# Tuning a nanobody against phosphoribosyl-ATP diphosphatase

The target is phosphoribosyl-ATP diphosphatase from Alphaproteobacteria: MINELVKIIRERKNSNPDKSYTSSLLSGGLDKCIDKLEEEFGELKESLNKKKNEVHETADLLYHLLVALEAADVKFEDVLKELEKRKEQSGLEEKNNRS

The starting nanobody, numbered sequentially along its chain, is: EVQLVESGGGLVQAGGSLGLSCSASGLSISDLYLGWYRQAPGKQREFVARIKSHGRTRYADTVKGRFTISRDNAKNTVYLQMNSLKPEDTAVYYCSSVDINGNMYWGQGTLVTVSS

Predicted structure:
């Protein structure tokens, strides 16, 4: 699911910005993508506080986060590798601490 | 197939009000945004307002307090109520839709002329 969304975002990088919102964000550069991400984070924050529309606003934030990462040439796969590396390091530390 | 048809444009005096509507067909409720952009002669198209399917709105700073966006999901229609109009609001107003996959759709536009 999220890998499919990442693929769609990546494929639209060079698409016509009049027909692709993703392309319109990416063509505006990293600063535009960050501004939109801040806007969506504010809407998620309000949603969580009011306990309304949390799933909808989380999906909106995730979409805009992935677009911002693409604008910054950060591969989402590398983010996942980092989280996996931290999980493996915690497992090794736990193993080493056993008596 | 998504189609967007704007209506309600026309000539209005400064300080007046005008209501625009946009009828959408082929849209699903799972849109990211419905909204309005405008383009004055010789200028780039600019954001005016957008509304999410659950009603959350956002406005350009230049129209805050004067314009109100709303939607009727049962009719697949988005509205823009424009009050306290200024000559600077003269533009072609375009309805837009962004679906959850990031596809962007545009209407043909409706001309709003604000005379001083």
């Amino acid at each position: 699911m999220i890998n499919e969304l990442v693929k769609i975002i990546r494929e639209r990088k060079n698409s016509n910005p009049d027909k692709s919102y993703t392309s319109s964000l990416l063509s505006g550069g990293l600063d535009k993508c960050i501004d939109k991400l801040e806007e969506e984070f504010g809407e998620l924050k309000e949603s969580l506080n009011k306990k309304k529309n949390e799933v909808h606003e989380t999906a909106d934030l995730l979409y805009h986060l992935l677009v911002a990462l693409e604008a910054a040439d950060v591969k989402f796969e590398d983010v996942l590798k980092e989280l996996e590396k931290r999980k493996e390091q915690s497992g090794l530390e736990e193993k080493n601490n056993r008596s | 197939e998504v189609q967007l048809v704007e209506s309600g444009g026309g000539l209005v005096q400064a300080g007046g009000s005008l209501g625009l509507s946009c009828s959408a067909s082929g849209l699903s409720i799972s849109d990211l945004y419905l909204g309005w952009y405008r383009q004055a002669p010789g200028k780039q198209r600019e954001f005016v307002a957008r509304i999410k399917s659950h009603g959350r709105t956002r406005y350009a700073d230049t129209v805050k307090g004067r314009f109100t966006i709303s939607r009727d999901n049962a009719k697949n229609t988005v509205y823009l109520q424009m009050n306290s109009l200024k000559p600077e609001d003269t533009a072609v107003y375009y309805c837009s839709s962004v679906d959850i996959n990031g596809n962007m759709y545009w209407g043909q536009g409706t001309l709003v002329t604000v005379s001083s």

Every structure and effect described here is a prediction, and none rests on measured binding.

## CDR3 and the target's Asp18 to Tyr21 segment

The first design makes two mutations in the binder's CDR3, I100L and M104Y, and is computed to be favorable. Binder Met104 lies against target Lys19 and Tyr21, with a hydrogen bond between its backbone and that of Lys19. Tyr104 keeps these contacts and also covers target Asp18 and Ser20. The wider coverage may explain the gain, although Leu100 could contribute indirectly despite having no steady target contact. Both mutations are carried forward in what becomes the working design.

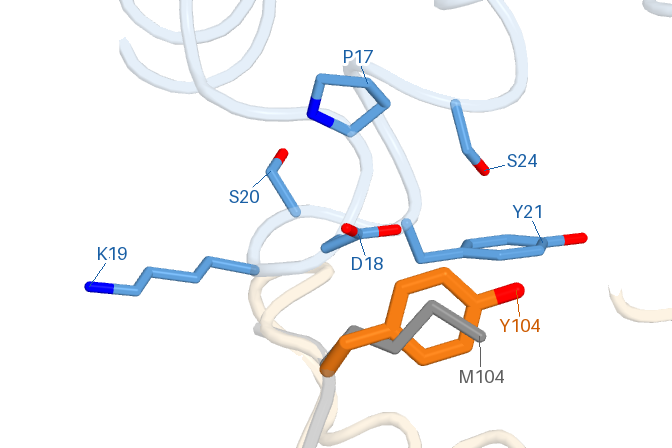
M104Y beside target Asp18, Lys19, Ser20 and Tyr21, with the old side chain gray, the new one orange and target residues blue. Here and below, any dashes link polar atoms that lie close in one sampled model; the text follows the consensus of the predictions, so the two can differ.

## CDR1 and CDR2 against the target's helices

Combining L32K, Y33D and R58G is predicted to be severely damaging. In the working design, Leu32 rests against target Tyr21, Asp60, Tyr63 and His64, binder Tyr33 hydrogen-bonds to target Glu40, and binder Arg58 forms salt bridges with target Glu39 and Glu43. The variant cannot be placed reliably on the target. Adding a carboxylate and removing an arginine plausibly makes a poor match for such an acidic surface.

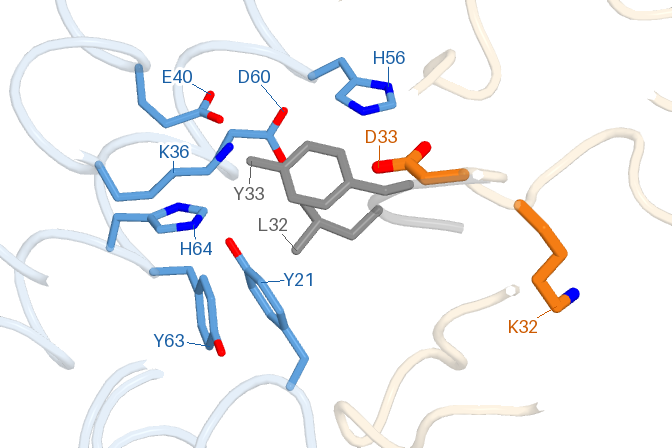
Y33D and L32K with target Tyr21, Glu40, Asp60 and Tyr63.

A design with Y33F, G102D and N103A underperforms in silico. Phe33 lacks the hydroxyl that bonds to target Glu40, Ala103 gives up a hydrogen bond to target Arg12, and binder Leu32 loses much of its packing. Asp102 does gain a salt bridge to target Arg12 and hydrogen bonds to Ser20 and Thr22, but attractive new contacts need not outweigh losses elsewhere. The working design stands.

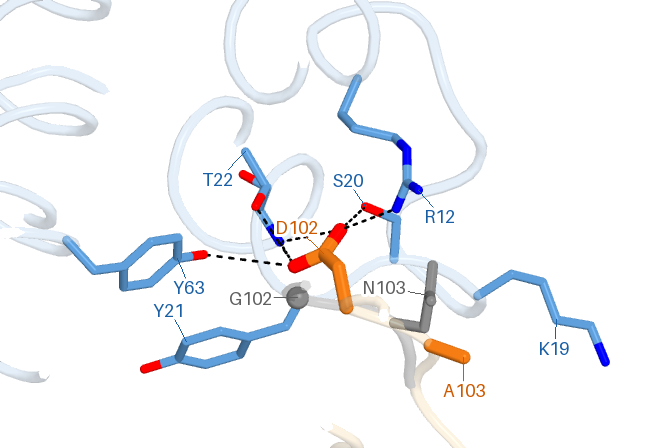
G102D and N103A near target Arg12, Ser20, Tyr21 and Thr22.

For H54L with V98Y, the predicted effect is strongly negative. Binder His54 hydrogen-bonds to target Asn53 and Glu57, which a leucine side chain cannot do, and Leu54 instead lies against target Glu46 and Ser47. Tyr98 retains the valine's contact with target Tyr21 and also reaches His64. Binder Leu100 now meets target Ala59 and Asp60 while binder Leu32 loses packing, suggesting that the whole nanobody has shifted.

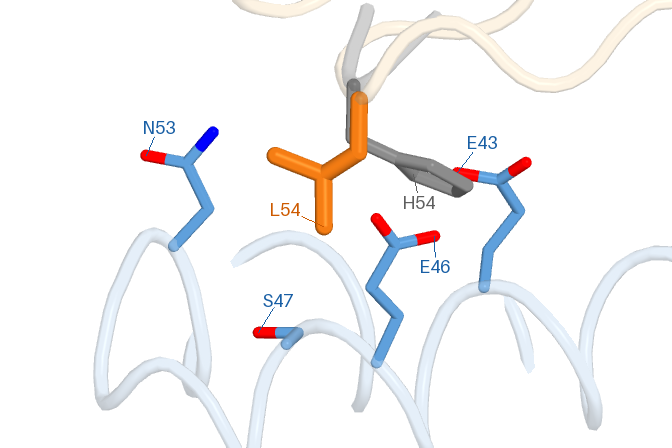
H54L with target Glu43, Glu46, Ser47 and Asn53, the old binder laid onto the new pose.

The design carrying D31E and K52S is predicted to bind far more weakly. Binder Asp31 has no stable partner, whereas Lys52 forms salt bridges with target Glu40, Glu43, Glu57 and Asp60. Serine is too short to reach into this cluster and has no charge to offset it. No dependable model of the complex emerges, but losing the lysine is the likelier cause.

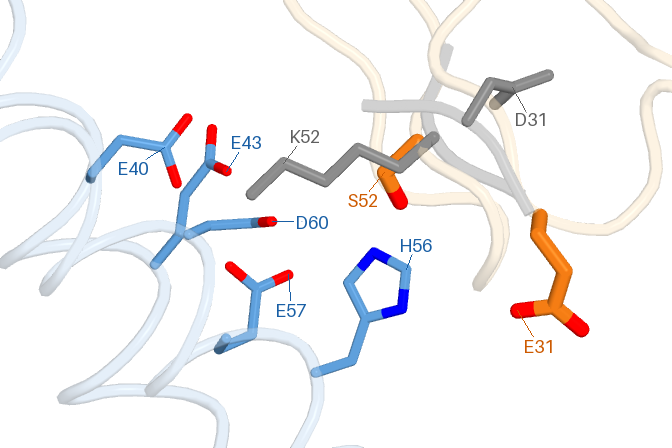
K52S and D31E laid onto the earlier design's pose, with target Glu40, Glu43, Glu57 and Asp60.

Together, D31S and H54K are computed to be unfavorable. Binder position 31 still makes no steady contact. Lys54 touches target Asn53 but lacks the histidine's hydrogen bonds and its packing against target His56 and Glu57, and binder Lys52 also loses its packing against that glutamate. A more positive binder is apparently not enough, even on an acidic target, when local fit suffers.

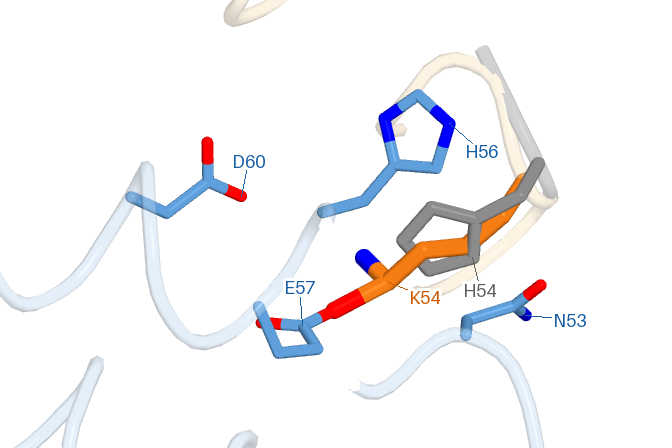
H54K beside target Asn53, His56, Glu57 and Asp60.

With S30T and R50D, the design underperforms by a wide margin in silico. Binder Arg50 pairs with target Glu39, Glu40 and Glu43, despite the like charge of target Lys36 nearby. Asp50 finds no lasting partner, and position 30 has none before or after. Binder Arg58 picks up a salt bridge to target Glu40, but this probably cannot make up for a charge reversal facing the glutamates.

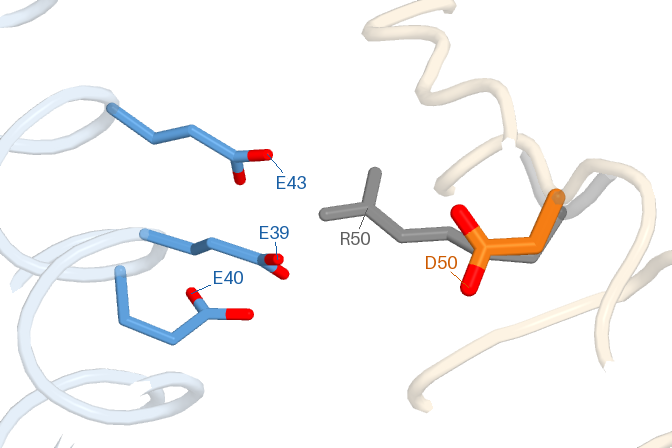
R50D with target Glu39, Glu40 and Glu43.

## Around target Tyr21 and Asp60

The CDR3 mutations G102F and Y104D are predicted to be highly damaging. In the working design, Gly102 and Tyr104 pair their backbones with those of target Tyr21 and Lys19, respectively. Both pairings disappear, although Phe102 reaches target Leu5, Arg12 and Tyr63, and Asp104 bonds to the backbone of target Tyr21. Asp104 also covers less of the loop and may be repelled by target Asp18. Either mutation could be responsible.

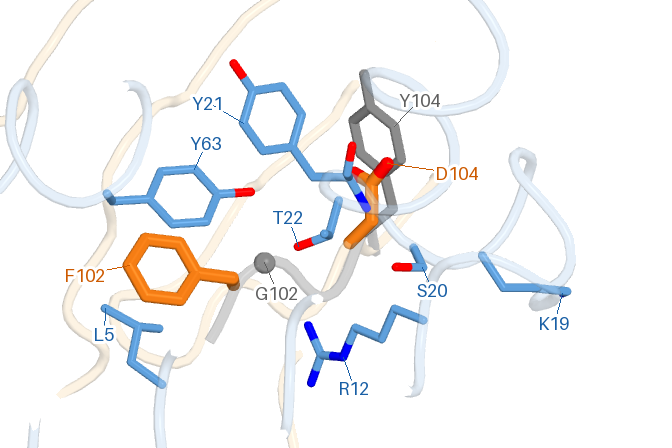
Y104D and G102F with target Leu5, Arg12, Lys19, Tyr21 and Tyr63.

Pairing K52H with H54N is computed to be very unfavorable. The variant has no trustworthy binding geometry, so only the old contacts offer clues. Histidine is shorter than lysine and mostly neutral, making it an unlikely substitute among the target carboxylates around binder Lys52. Asn54 can form hydrogen bonds but lacks the ring that His54 sets against target His56.

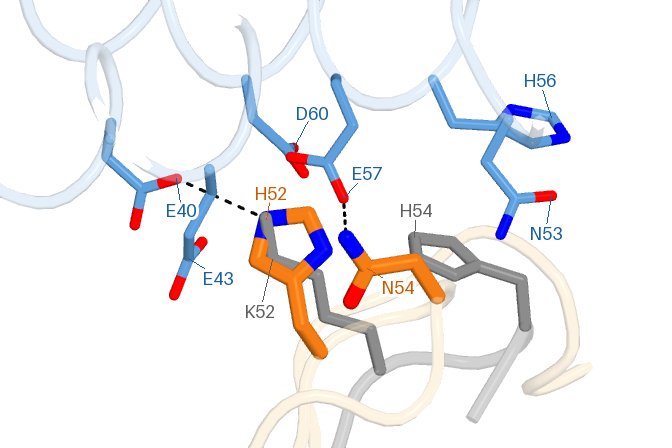
K52H and H54N near target Glu40, Glu43, Asn53, Glu57 and Asp60.

The predicted effect of L32Y plus R56M is sharply negative. Tyr32 acquires a hydrogen bond to target Glu40, while binder Tyr33 loses its own bond to that residue and its packing against target Tyr21 and Lys36. The larger ring seems to displace its neighbor. Met56 still lies along the target's glutamates, but cannot reproduce the arginine's salt bridge to Glu46.

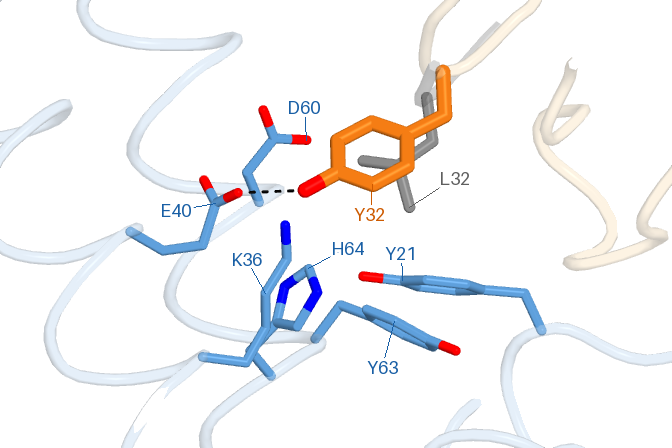
L32Y among target Tyr21, Glu40, Asp60, Tyr63 and His64.

A nanobody bearing Y33R and K52N is predicted to bind much more weakly. Its position on the target is too uncertain to read new contacts. The mutations remove both the tyrosine that bonds to target Glu40 and the lysine at the center of the acidic cluster. Net charge is unchanged, which suggests that where a charge sits matters as well as the total.

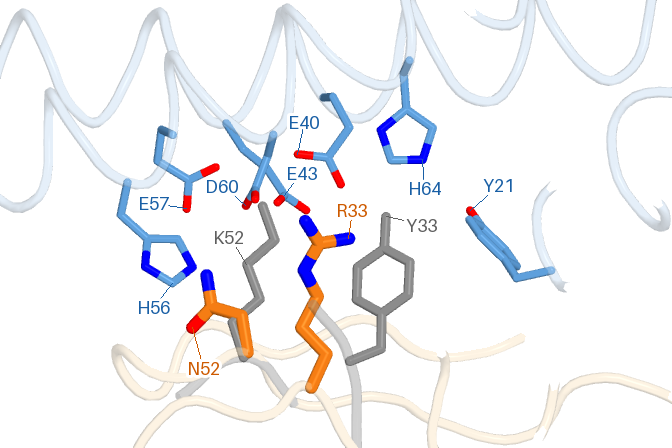
Y33R and K52N laid onto the earlier design's pose, with target Tyr21, Glu40, Glu57 and Asp60.

The S30R and L32F design underperforms heavily in silico. Neither Ser30 nor Arg30 engages the target, and Phe32 keeps none of the leucine's contacts with target Tyr21, Asp60, Tyr63 and His64. As with tyrosine, an aromatic ring may be hard to accommodate at binder position 32, though the contacts alone do not explain so large a drop.

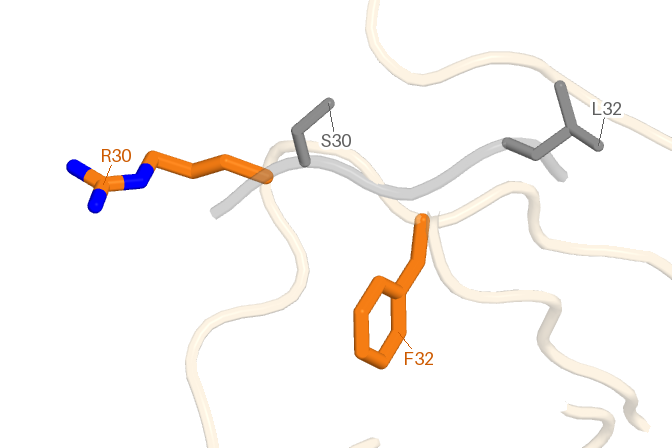
L32F and S30R, the old binder laid onto the new pose, with no target residue close enough to draw.

Introducing K52R, S53N and Y104H is computed to be strongly unfavorable. No reliable complex is predicted. Binder Ser53 only grazes target His56, so the well-connected Lys52 and Tyr104 are the more obvious losses. Arginine preserves the charge, but its broad, flat tip may fit poorly where lysine's compact ammonium group sits. The three effects cannot be separated.

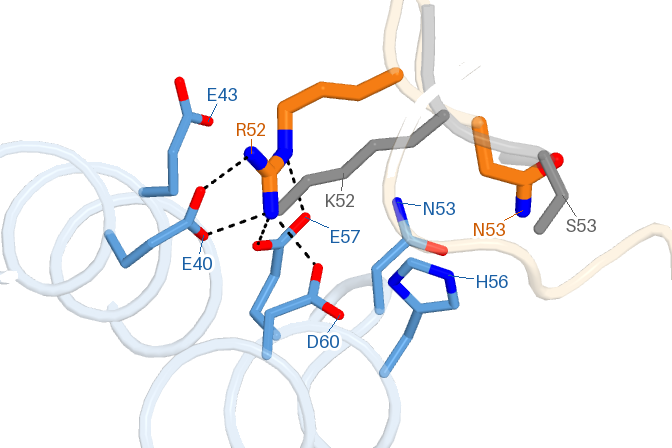
K52R and S53N with target Glu40, Glu43, His56, Glu57 and Asp60.

## The target's Lys19 loop and neighboring helices

For Y33W with Y104L, the predicted effect is negative. Trp33 lies against target Glu40, Asp60 and His64 without the tyrosine's hydrogen bond, and binder Leu32 loses contact with the latter two, perhaps through crowding. Binder His54 also loses its bond to target Asn53. Leu104 preserves most of the tyrosine's contacts, including the backbone bond to target Lys19, so suspicion falls more on the tryptophan.

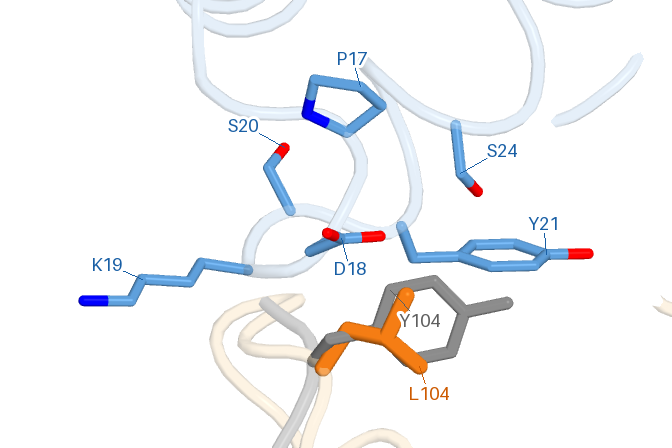
Y104L beside target Asp18, Lys19, Ser20 and Tyr21.

Mutations V98M and Y104E are predicted to be very damaging. Binder Val98 and Tyr104 both rest against target Tyr21, and without them the nanobody has no well-defined placement. Glu104, like the earlier aspartate, would bring negative charge near target Asp18, while the longer Met98 might crowd target Tyr21. The working design still carries only I100L and M104Y.

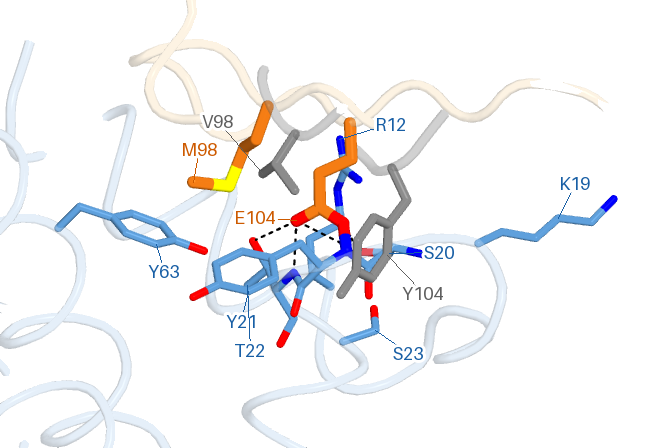
Y104E and V98M with target Lys19, Ser20, Tyr21 and Tyr63.

With N101S and G102Y, the nanobody is predicted to bind more tightly. Binder Asn101 only brushes the target, whereas the backbones of Ser101 and Tyr102 both hydrogen-bond to target Arg12. Tyr102 keeps the glycine's backbone pairing with target Tyr21 and adds packing against Tyr21 and Tyr63. Binder Leu32 loses contact with those rings and with target Asp60, so the new tyrosine appears to take over part of its role. Both mutations join the working design.

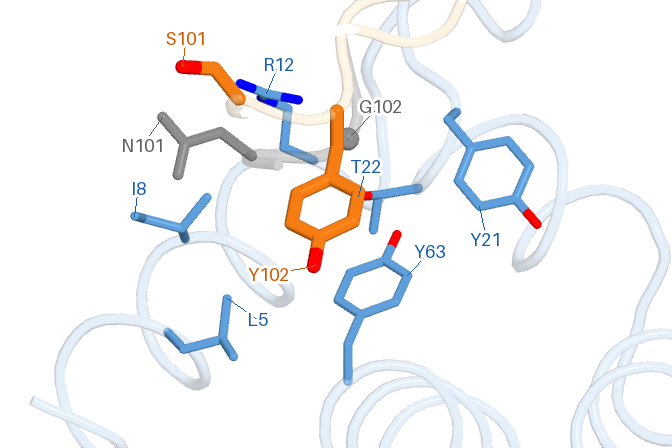
G102Y and N101S near target Arg12, Tyr21, Thr22 and Tyr63.

The combination of Y33R, Y102N and Y104L is predicted to be tolerated, with essentially no net change. Where Tyr33 now only leans on target Tyr21, Arg33 hydrogen-bonds to it and forms salt bridges with target Glu40 and Asp60, though close to Lys36. Leu104 adds target Asp18 and Ser20 while leaving Ser24. Meanwhile, Asn102 loses the bond to target Arg12 and the packing against Tyr21, and binder Arg50 lets go of target Glu40. Gains and losses may cancel, and the working design is unchanged. Tolerance of Arg33 here points toward K52N as the problem in their earlier pairing.

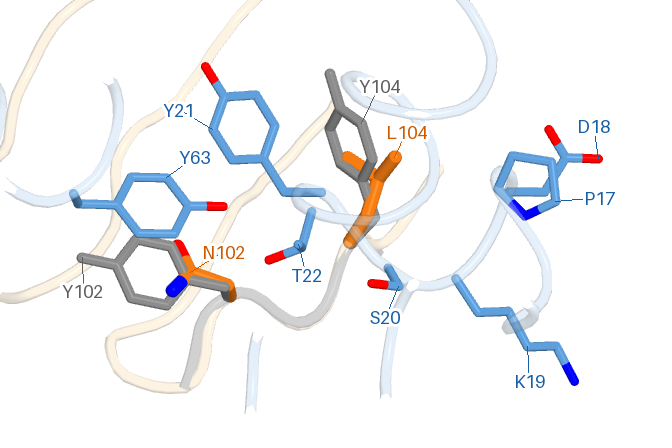
Y104L and Y102N with target Asp18, Lys19, Tyr21 and Tyr63.

A design with L32A, T57I and Y104L outperforms the working design in silico. Leu104 again trades target Ser24 for Asp18 and Ser20, keeping the backbone bond to Lys19. Binder positions 32 and 57 have no steady contacts before or after, but the smaller alanine may make room for Tyr33, which leaves target Tyr21 and hydrogen-bonds to target Asp60. Binder Arg56 gains packing against target Glu46, while binder Arg45 and Arg50 lose salt bridges to target Asp18 and Glu40, respectively. No single mutation can be credited, and all three are kept.

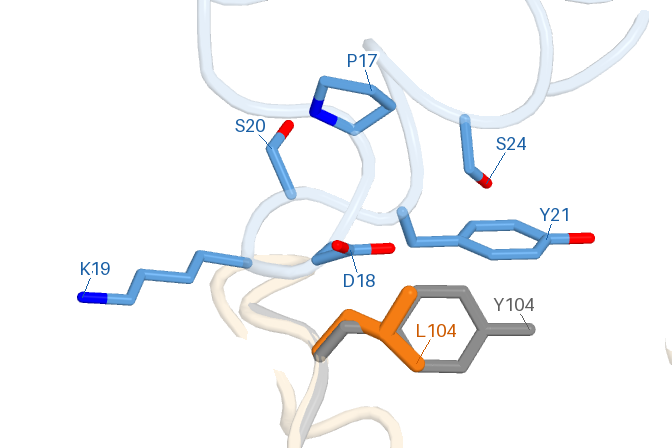
Y104L with target Asp18, Lys19, Ser20, Tyr21 and Ser24.

## The interface as a whole

The best design overall carries L32A, T57I, I100L, N101S, G102Y and M104L. It far outperforms the starting nanobody in silico, and its interface is predicted with confidence.

Its sequence is: EVQLVESGGGLVQAGGSLGLSCSASGLSISDAYLGWYRQAPGKQREFVARIKSHGRIRYADTVKGRFTISRDNAKNTVYLQMNSLKPEDTAVYYCSSVDLSYNLYWGQGTLVTVSS

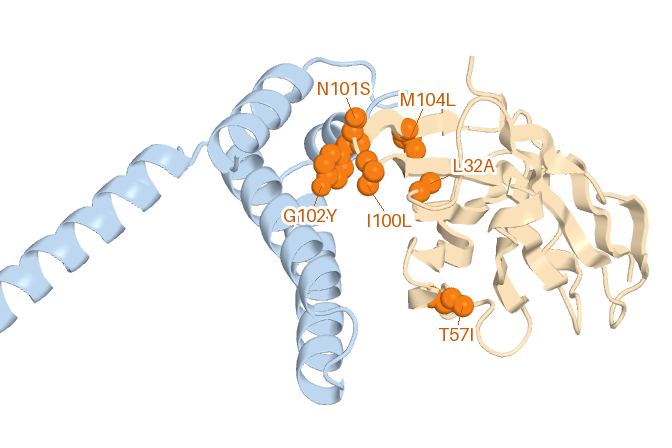
The final complex, with the target pale blue, the binder pale orange and side chains that differ from the start as orange spheres.

The predictions favor well-placed positive charges in CDR2 against the target's acidic helices. Binder Lys52 sits among target Glu40, Glu43, Glu57 and Asp60, while binder Arg50, Arg56 and Arg58 together engage target Glu39, Glu43 and Glu46. Every design that replaces one of these basic residues fares far worse, though always alongside other mutations. Binder position 54 favors histidine, which both packs and hydrogen-bonds. Position 33 suits a side chain that can donate a hydrogen bond to target Glu40 or Asp60, with tyrosine retained and arginine tolerated in one combination.

In CDR3, the predictions favor backbone hydrogen bonds to target Arg12, Lys19 and Tyr21, supported by uncharged side chains. Binder Val98 rests on target Tyr21, binder Tyr102, introduced with Ser101, spans target Tyr21 and Tyr63, and leucine or tyrosine at binder position 104 covers the target's Lys19 loop. The binder's framework adds Trp106 against target Asp18.

The computed outcomes argue against acidic residues at binder positions 33, 50 and 104, aromatic rings at 32, and larger side chains at 98. Since these appear only in combinations, each is a caution whose individual effect remains uncertain. Overall, the predictions favor added CDR3 packing that preserves both the backbone pairing and the charged core of CDR2.